Substitutions in a minibinder against an MmeI-like N-terminal domain

The target is an MmeI-like N-terminal domain-containing protein from Alphaproteobacteria.

Target sequence: MNAVEIEQAISELAEQPFDAAEFSYQFLAAFGNKATTIKQLKSGNSDQSNMDGAVLQRNHIHIATCDTGTVDGTLKALRESPKTQSAKAKFILATDGETLHAEDLTGGETVDCDYVDFPNHFGFFLPLAGITTVKQIRESSFDI

Starting binder, the first parent: NMLYDKMTKEQKLTMYALMYRYYEAVEEFKKNGGEKNEKKVERIGKRMEQFEKYLLKQAEEENQ

Predicted structure:
Amino acid sequence: MNAVEIEQAISELAEQPFDAAEFSYQFLAAFGNKATTIKQLKSGNSDQSNMDGAVLQRNHIHIATCDTGTVDGTLKALRESPKTQSAKAKFILATDGETLHAEDLTGGETVDCDYVDFPNHFGFFLPLAGITTVKQIRESSFDI
Amino acid sequence: NMLYDKMTKEQKLTMYALMYRYYEAVEEFKKNGGEKNEKKVERIGKRMEQFEKYLLKQAEEENQ
Repeated sequence: MNAVEIEQAISELAEQPFDAAEFSYQFLAAFGNKATTIKQLKSGNSDQSNMDGAVLQRNHIHIATCDTGTVDGTLKALRESPKTQSAKAKFILATDGETLHAEDLTGGETVDCDYVDFPNHFGFFLPLAGITTVKQIRESSFDI
Repeated sequence: NMLYDKMTKEQKLTMYALMYRYYEAVEEFKKNGGEKNEKKVERIGKRMEQFEKYLLKQAEEENQ
């Protein structure tokens, strides 16, 4: 998927009612993960997470949905999880559908926003698709 | 745009993705016309305006 397609998918995801059971998989799918990858994560065959309500994609992200008001504690648990480090996750993300907190573990930058605003922070997550420069966005858009 | 000069790298990436989505919708509307394509252009334009307002709000809060 190119950056335009990912941006559209993320914006559309945020417009739908929050689904705590599906959000983590919907987010991963928006970043171009194929249906077979999502199926393997859902079945537990490739999910490395040690945390209930969390999904760990190796080399990418440790992501969780959680109970209302518990986002900060959930993000801390994701950050401190030994699986986050051993799987070489680059991002952690926690949301209760009201607020969303995320961290880029490479540089320590963070996002803290209302859930409805999370597409406004789309660029923060672009390294999940291997996109880190405006040139890469421009080139991928013209490859259509 | 003075807002653009104040944007972080991640905000610039978001803006460029929205700009290219807008540009693609405009080209599709120019090529094929139609109410569906026109409404898509308008929706993406509104999304971009909402993003700019969000950035201005964030910038104002940081200056307090």

Every structure and binding effect described here is predicted by computation, not measured.

The first round makes E10D+L13F+K40R in the binder. Glu10 rests on target Gly123 and Phe124, Leu13 fits against target Leu126, Thr132, Thr133, Val134 and Ile137, and Lys40 has no lasting contact. Predicted binding is weaker, so the parent stays. Asp10 sits near the like charge of target Glu109, Phe13 adds target Gly123, and Arg40 only grazes target Gln8. Binder Tyr16 loses target Ile137. Charge repulsion or the bulkier ring could be responsible.

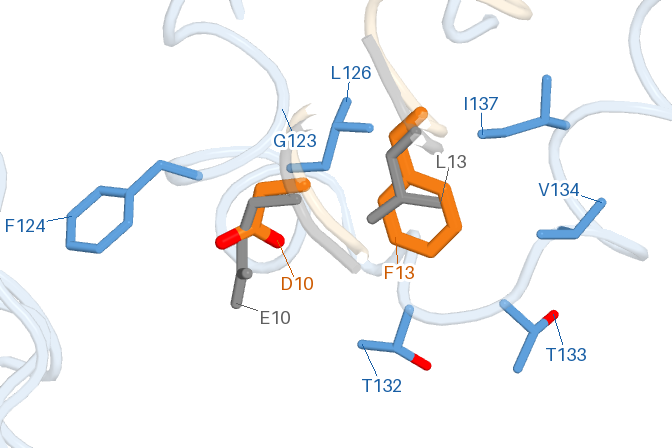
L13F and E10D near target Gly123, Phe124, Leu126 and Ile137, with old side chains gray, new ones orange and target residues blue. Here and below, any dashes link polar atoms that lie close in one sampled model; the discussion ignores those that don't recur across predictions.

Next comes Y16E+E24N. Binder Tyr16 lies against target Val134 and Ile137, while Glu24 brushes target Val4 and Ser141. Predicted affinity rises, and this variant becomes the parent. Glu16 keeps both hydrophobic contacts and adds a salt bridge to target Arg138, and Asn24 hydrogen-bonds to the backbone of target Ser141. Either new polar contact could outweigh binder Tyr20's loss of target Ile137.

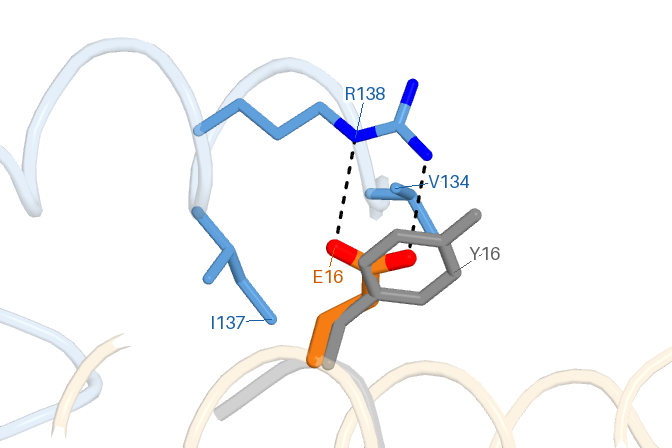
Y16E with target Val134, Ile137 and Arg138.

Round three tests E10K+Y54H. Binder Glu10 lies on target Gly123 and Phe124, close to Glu109. Tyr54 leans on target Asp117, Asn120 and His121, hydrogen-bonding to the last. The pair is predicted to be severely damaging, and no reliable complex emerges. Lysine might be expected to suit the nearby acid, so the shorter reach of histidine at 54 is a suspect, though there are no contacts to check.

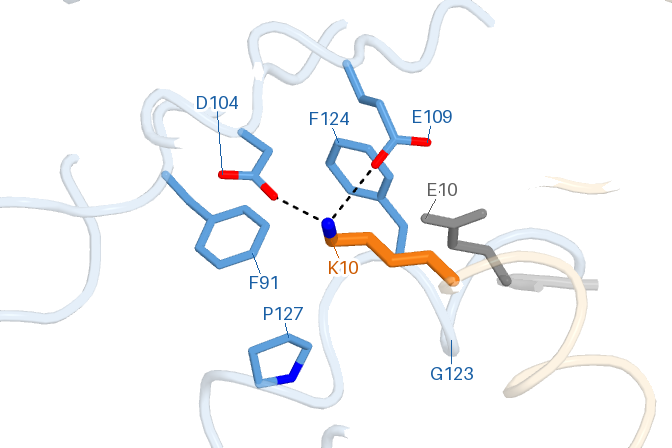
E10K near target Asp104, Glu109, Gly123 and Phe124.

In L13F+L18T, binder Leu13 starts in the patch around target Leu126 and Val134, and Leu18 starts against target Glu7. The calculation strongly disfavors the variant. Phe13 again adds target Gly123, and Thr18 hydrogen-bonds to Glu7. The contacts do not explain so large a drop, although threonine's modest helix propensity or a strained fit of the ring might contribute.

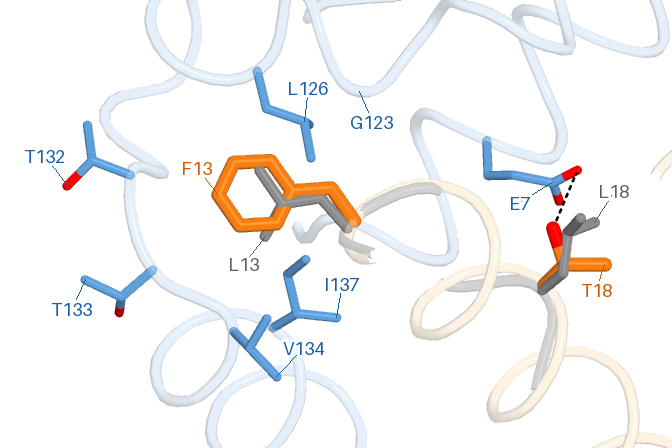
L13F and L18T with target Glu7, Gly123, Leu126 and Val134.

Round five makes A17L+L18R+R21L along the binder's second helix. All three original residues meet target Glu7, Arg21 through a salt bridge. Ala17 also touches target Ala3 and Phe122, and Arg21 touches target Val4 and Gln8. Predicted affinity falls sharply. Arg18 bridges to Glu7 in place of Arg21, and Leu17 reaches target Ile137, but binder Leu13 loses target Leu126 and Thr132, and binder Glu16 loses Ile137. Extra bulk at 17 may be levering the helix off its hydrophobic patch.

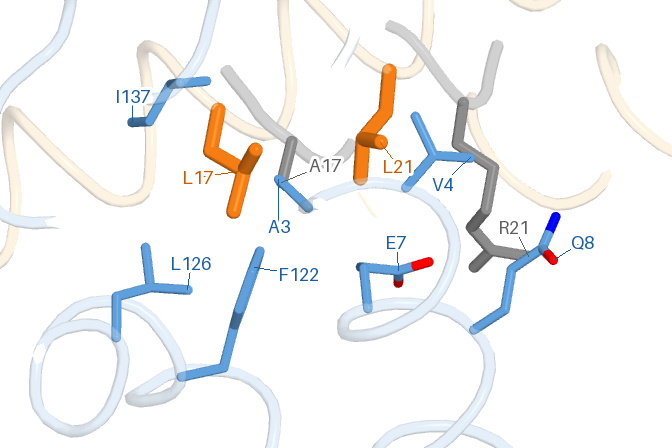
A17L and R21L with target Ala3, Val4, Glu7, Phe122 and Ile137.

The sixth round is K12P+Y20N+R47Q. Binder Lys12 skims target Val134, and Tyr20 covers target Arg138, Ser141 and Phe142. Arg47 forms a salt bridge with target Glu7 and hydrogen bonds with target Ser11, Asn120 and the Pro119 backbone. Predicted binding is much weaker, with no trustworthy placement of the binder. Each substitution is a plausible cause: proline disrupts helices, asparagine offers little hydrophobic surface, and glutamine lacks arginine's charge and reach.

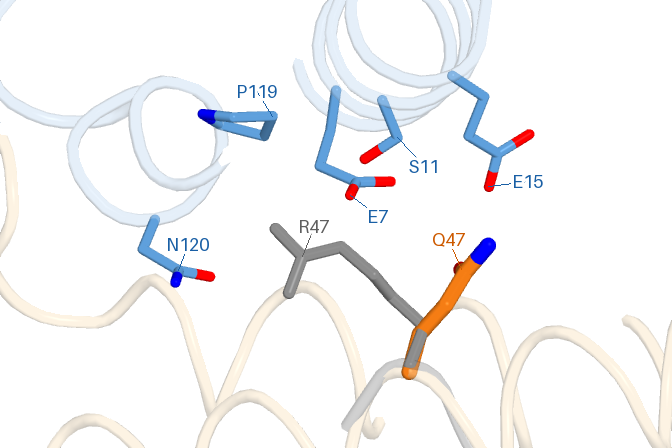
R47Q, overlaid on the parent's pose, with target Glu7, Ser11, Pro119 and Asn120.

L13N+A17V+Y20I follows. Binder Leu13 sits among target Leu126, Val134, Ile137 and their neighbors, Ala17 faces target Ala3, Glu7 and Phe122, and Tyr20 lies over target Arg138, Ser141 and Phe142. Predicted binding is reduced. Val17 and Ile20 both gain target Val4 and Ile137, but Asn13 retains only Leu126 and Ile137. A polar amide in that hydrophobic patch is a likely cost, and valine may crowd position 17.

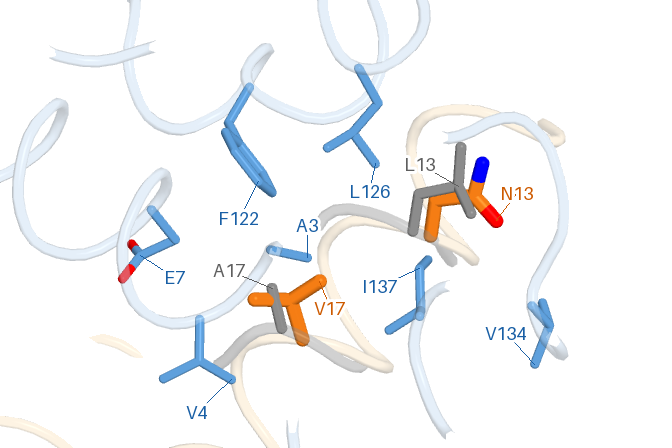
L13N and A17V with target Val4, Phe122, Leu126, Val134 and Ile137.

Round eight combines T14I+R47Q+F51G. Binder Thr14 touches target Phe122 and hydrogen-bonds to the Gly123 backbone, Arg47 links target Glu7, Ser11, Pro119 and Asn120, and Phe51 rests on Asn120. The calculation heavily disfavors this set and cannot settle on a bound arrangement. The loss of Thr14's hydroxyl, the loss of Arg47's network and a helix-loosening glycine could all contribute.

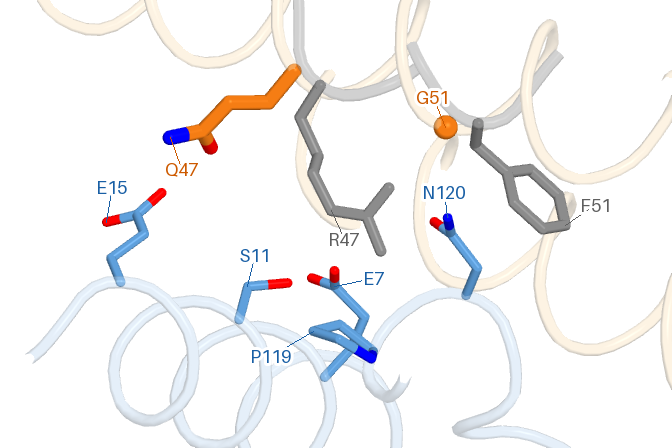
R47Q and F51G, overlaid on the parent's pose, with target Glu7, Ser11, Pro119 and Asn120.

With E10L+E16I+F51I, three binder positions become aliphatic. In the parent, Glu10 meets target Gly123 and Phe124, Glu16 pairs with target Arg138, and Phe51 contacts target Asn120. Predicted affinity falls steeply, and the binder's position becomes uncertain. Isoleucine cannot form the salt bridge at 16, which may matter, but the other two substitutions cannot be excluded.

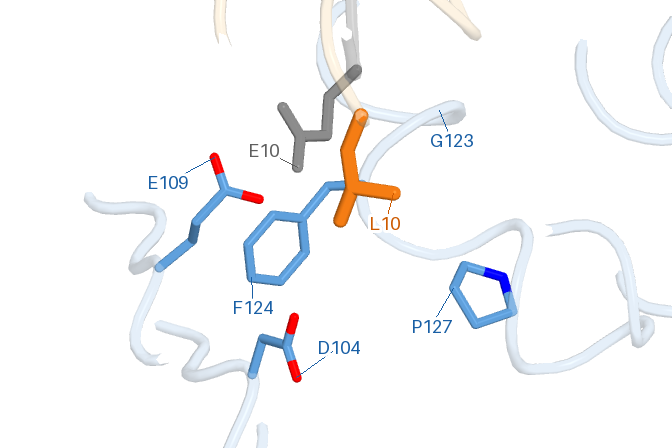
E10L near target Glu109, Gly123 and Phe124.

Round ten tries R21A+F51L. Binder Arg21 touches target Val4 and Gln8 and bridges to Glu7, while Phe51 lies on target Asn120. The pair is predicted to be tolerated, with no clear gain, so the parent is kept. Ala21 touches Val4 and Glu7, and Leu51 keeps Asn120. Binder Arg43 now bridges to Glu7 and hydrogen-bonds to Gln8, apparently covering for the missing arginine.

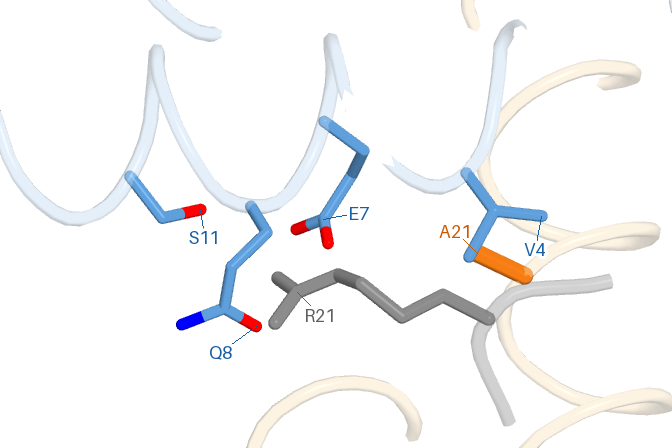
R21A with target Val4, Glu7, Gln8 and Ser11.

The next pair is E16K+L18P. Binder Glu16 contacts target Val134, Ile137 and Arg138, and Leu18 touches target Glu7. Predicted binding is greatly reduced, and no dependable complex is found. Lysine would bring a positive charge toward Arg138, and a mid-helix proline removes a backbone hydrogen bond. Either might be enough.

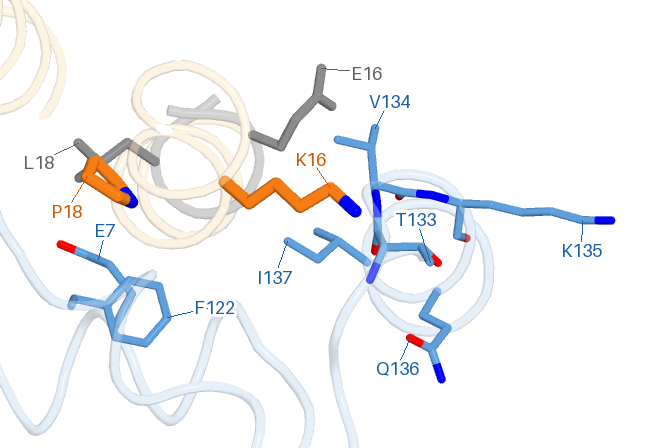
E16K and L18P, overlaid on the parent's pose, with target Glu7, Phe122, Val134 and Ile137.

Round twelve makes E10P+L18I+Y20I. Binder Glu10 rests on target Gly123 and Phe124 near Glu109, Leu18 meets target Glu7, and Tyr20 covers target Arg138, Ser141 and Phe142. Predicted binding is stronger, and all three substitutions pass into the new parent. Pro10 keeps the packing without the charge repulsion, and it sits near the helix start, where proline is easily accommodated. Ile18 keeps Glu7, while Ile20 adds target Val4 and Ile137. Better hydrophobic coverage may help, but Y20I also appeared in the disfavored seventh round and cannot take the credit alone.

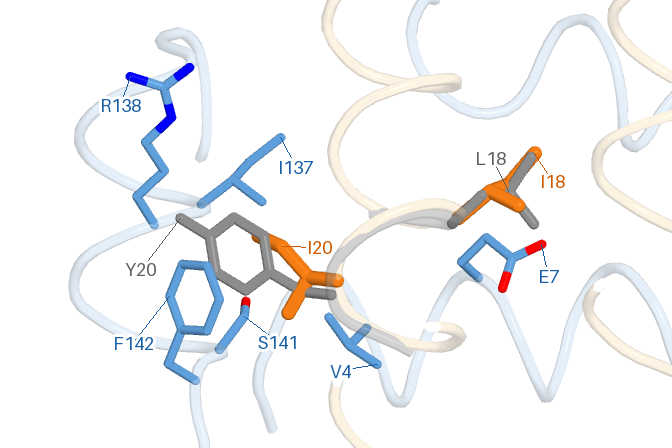
Y20I and L18I with target Val4, Glu7, Ile137, Arg138 and Phe142.

Q58E+E61K alters the binder's third helix, where Gln58 just reaches target His121 and Glu61 has no stable partner on the target. Predicted binding is essentially unchanged, and the parent stays. Neither new side chain holds a target contact, so these positions probably lie too far out to matter much.

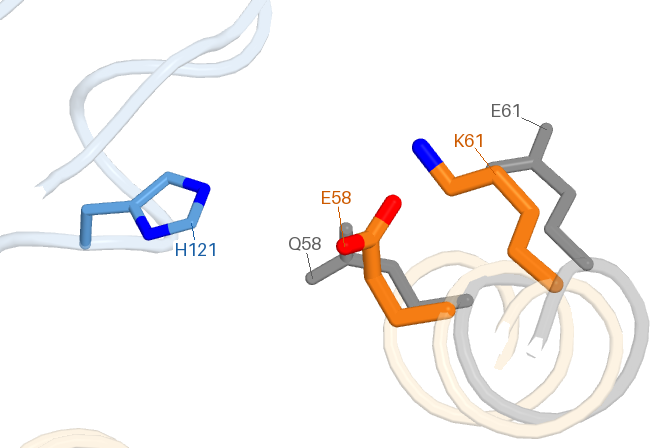
Q58E and E61K with target His121.

Round fourteen is I44V+F51H+E61K. Of these binder residues, only Phe51 steadily touches the target, at Asn120. Predicted affinity holds about level, and nothing is carried forward. His51 keeps the packing and adds a hydrogen bond to Asn120, while Val44 and Lys61 remain off the interface. The new bond may only repay the cost of taking polar groups out of water.

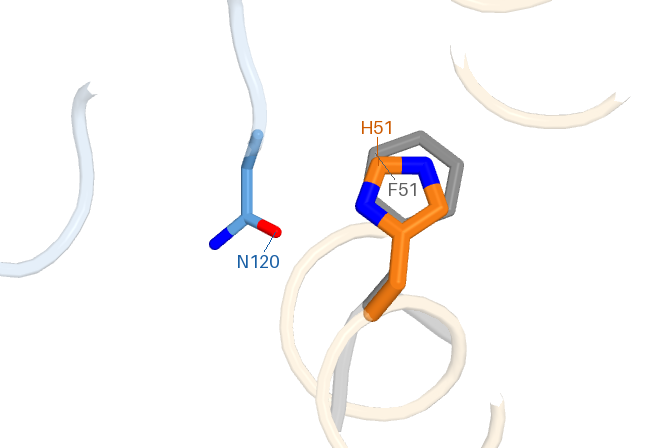
F51H beside target Asn120.

In F29Y+E38L+F51H, binder Phe29 and Glu38 start without lasting target contacts, and Phe51 again starts on target Asn120. The calculation rates the variant about equal to the parent, which is retained. His51 forms the same hydrogen bond, and Tyr29 and Leu38 find no target partner. Two similar results suggest that histidine and phenylalanine are roughly interchangeable here.

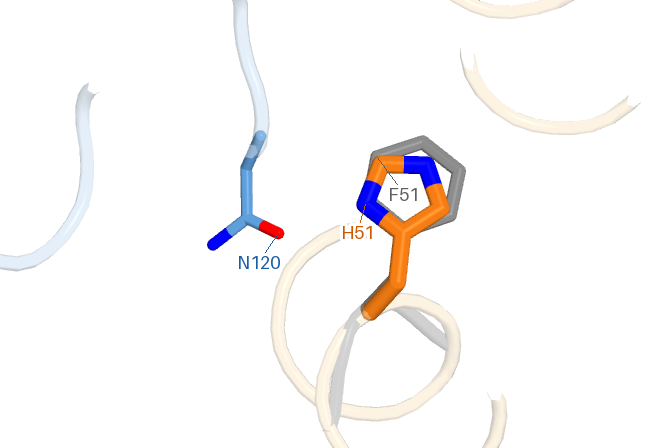
F51H and its target neighbor Asn120.

Round sixteen tests L13F+R21N+Y23Q. Binder Leu13 occupies the patch around target Leu126 and Val134, Arg21 meets target Val4, Glu7 and Gln8, and Tyr23 touches target Phe142. Predicted binding is weaker. Phe13 adds target Gly123, Asn21 gives up the Glu7 salt bridge but hydrogen-bonds to Gln8, and Gln23 loses Phe142. Since R21A was tolerated in round ten, the salt bridge alone is an uncertain explanation. L13F recurs in disfavored variants, though always with other substitutions.

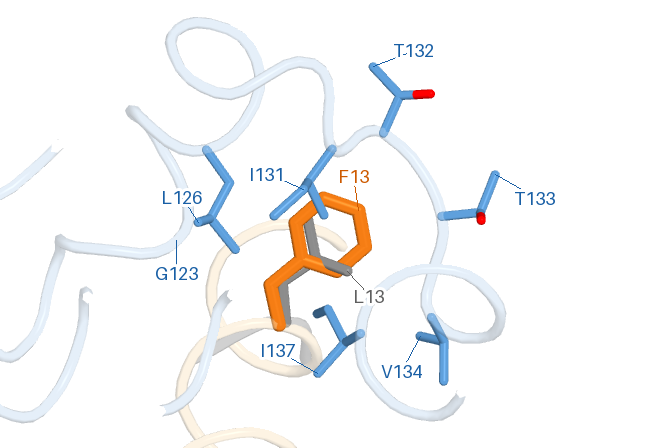
L13F with target Gly123, Leu126, Thr132, Val134 and Ile137.

I18Y+R47Y replaces two binder residues that face target Glu7. Ile18 lies against it, while Arg47 bridges to it and also bonds to target Ser11, Pro119 and Asn120. The pair is predicted to be highly damaging, leaving no credible binding geometry. Tyrosine is unlikely to reproduce arginine's charged, many-partner network, and two new rings may crowd the site.

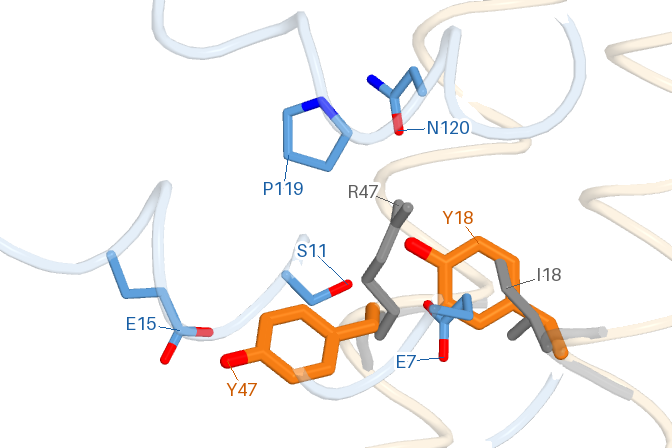
R47Y and I18Y, overlaid on the parent's pose, with target Glu7, Ser11, Pro119 and Asn120.

Round eighteen makes A17F+R47M+Y54D. Binder Ala17 sits against target Glu7 and Phe122, Arg47 ties Glu7 to the region around target Asn120, and Tyr54 covers target Asp117, Asn120 and His121. Predicted affinity drops a long way. Phe17 gains target Ala3, Val4, Ile137 and Ser141, but Met47 merely touches Glu7 and Asp54 loses its hold on the target. Binder Thr14 and Ile18 also lose packing. The third helix appears to have lost its anchors, and the large ring may displace the second.

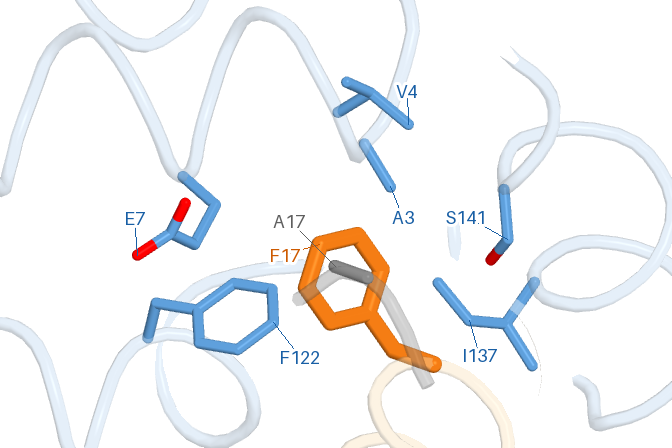
A17F with target Ala3, Val4, Glu7, Phe122, Ile137 and Ser141.

The best design is the parent from round twelve, carrying E10P+Y16E+L18I+Y20I+E24N. Its predicted binding is improved over the start, and its interface is modelled with confidence.

Final binder: NMLYDKMTKPQKLTMEAIMIRYYNAVEEFKKNGGEKNEKKVERIGKRMEQFEKYLLKQAEEENQ

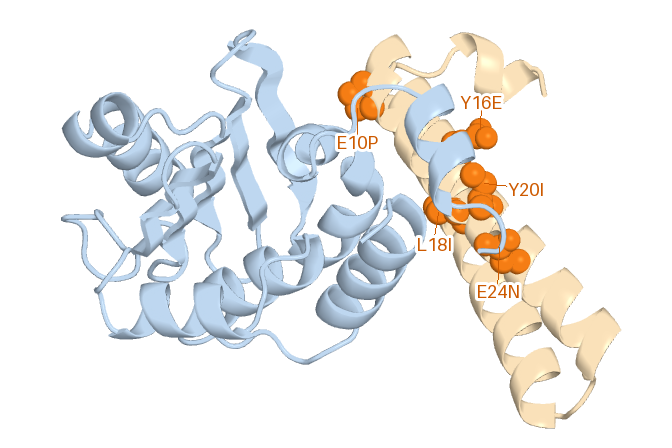
The final complex, with the target pale blue, the binder pale orange and side chains that differ from the start as orange spheres.

Because substitutions always came in groups, the preferences at single positions are inferences. On the binder's second helix, the predictions favor Leu13 against target Leu126, Val134 and Ile137, a small Ala17 near target Glu7 and Phe122, and aliphatic side chains at 18 and 20, with Ile20 spanning target Val4, Ile137 and Phe142. Around these they favor Pro10 on target Gly123 and Phe124 and an acid at 16 facing target Arg138. Binder Lys9, Thr14 and Asn24 supply hydrogen bonds to the target backbone.

On the third helix, the predictions favor keeping Arg47 for its network with target Glu7, Ser11, Pro119 and Asn120, and Tyr54 against target His121. Binder position 51 tolerates leucine or histidine, and 21 can be alanine, apparently with Arg43 standing in. Substitutions at the outlying positions 29, 38, 44, 58 and 61 make little predicted difference. The calculation disfavors every variant that replaces Leu13, enlarges Ala17, removes Glu16, Arg47 or Tyr54, or puts proline deeper into the second helix, even when new contacts appear.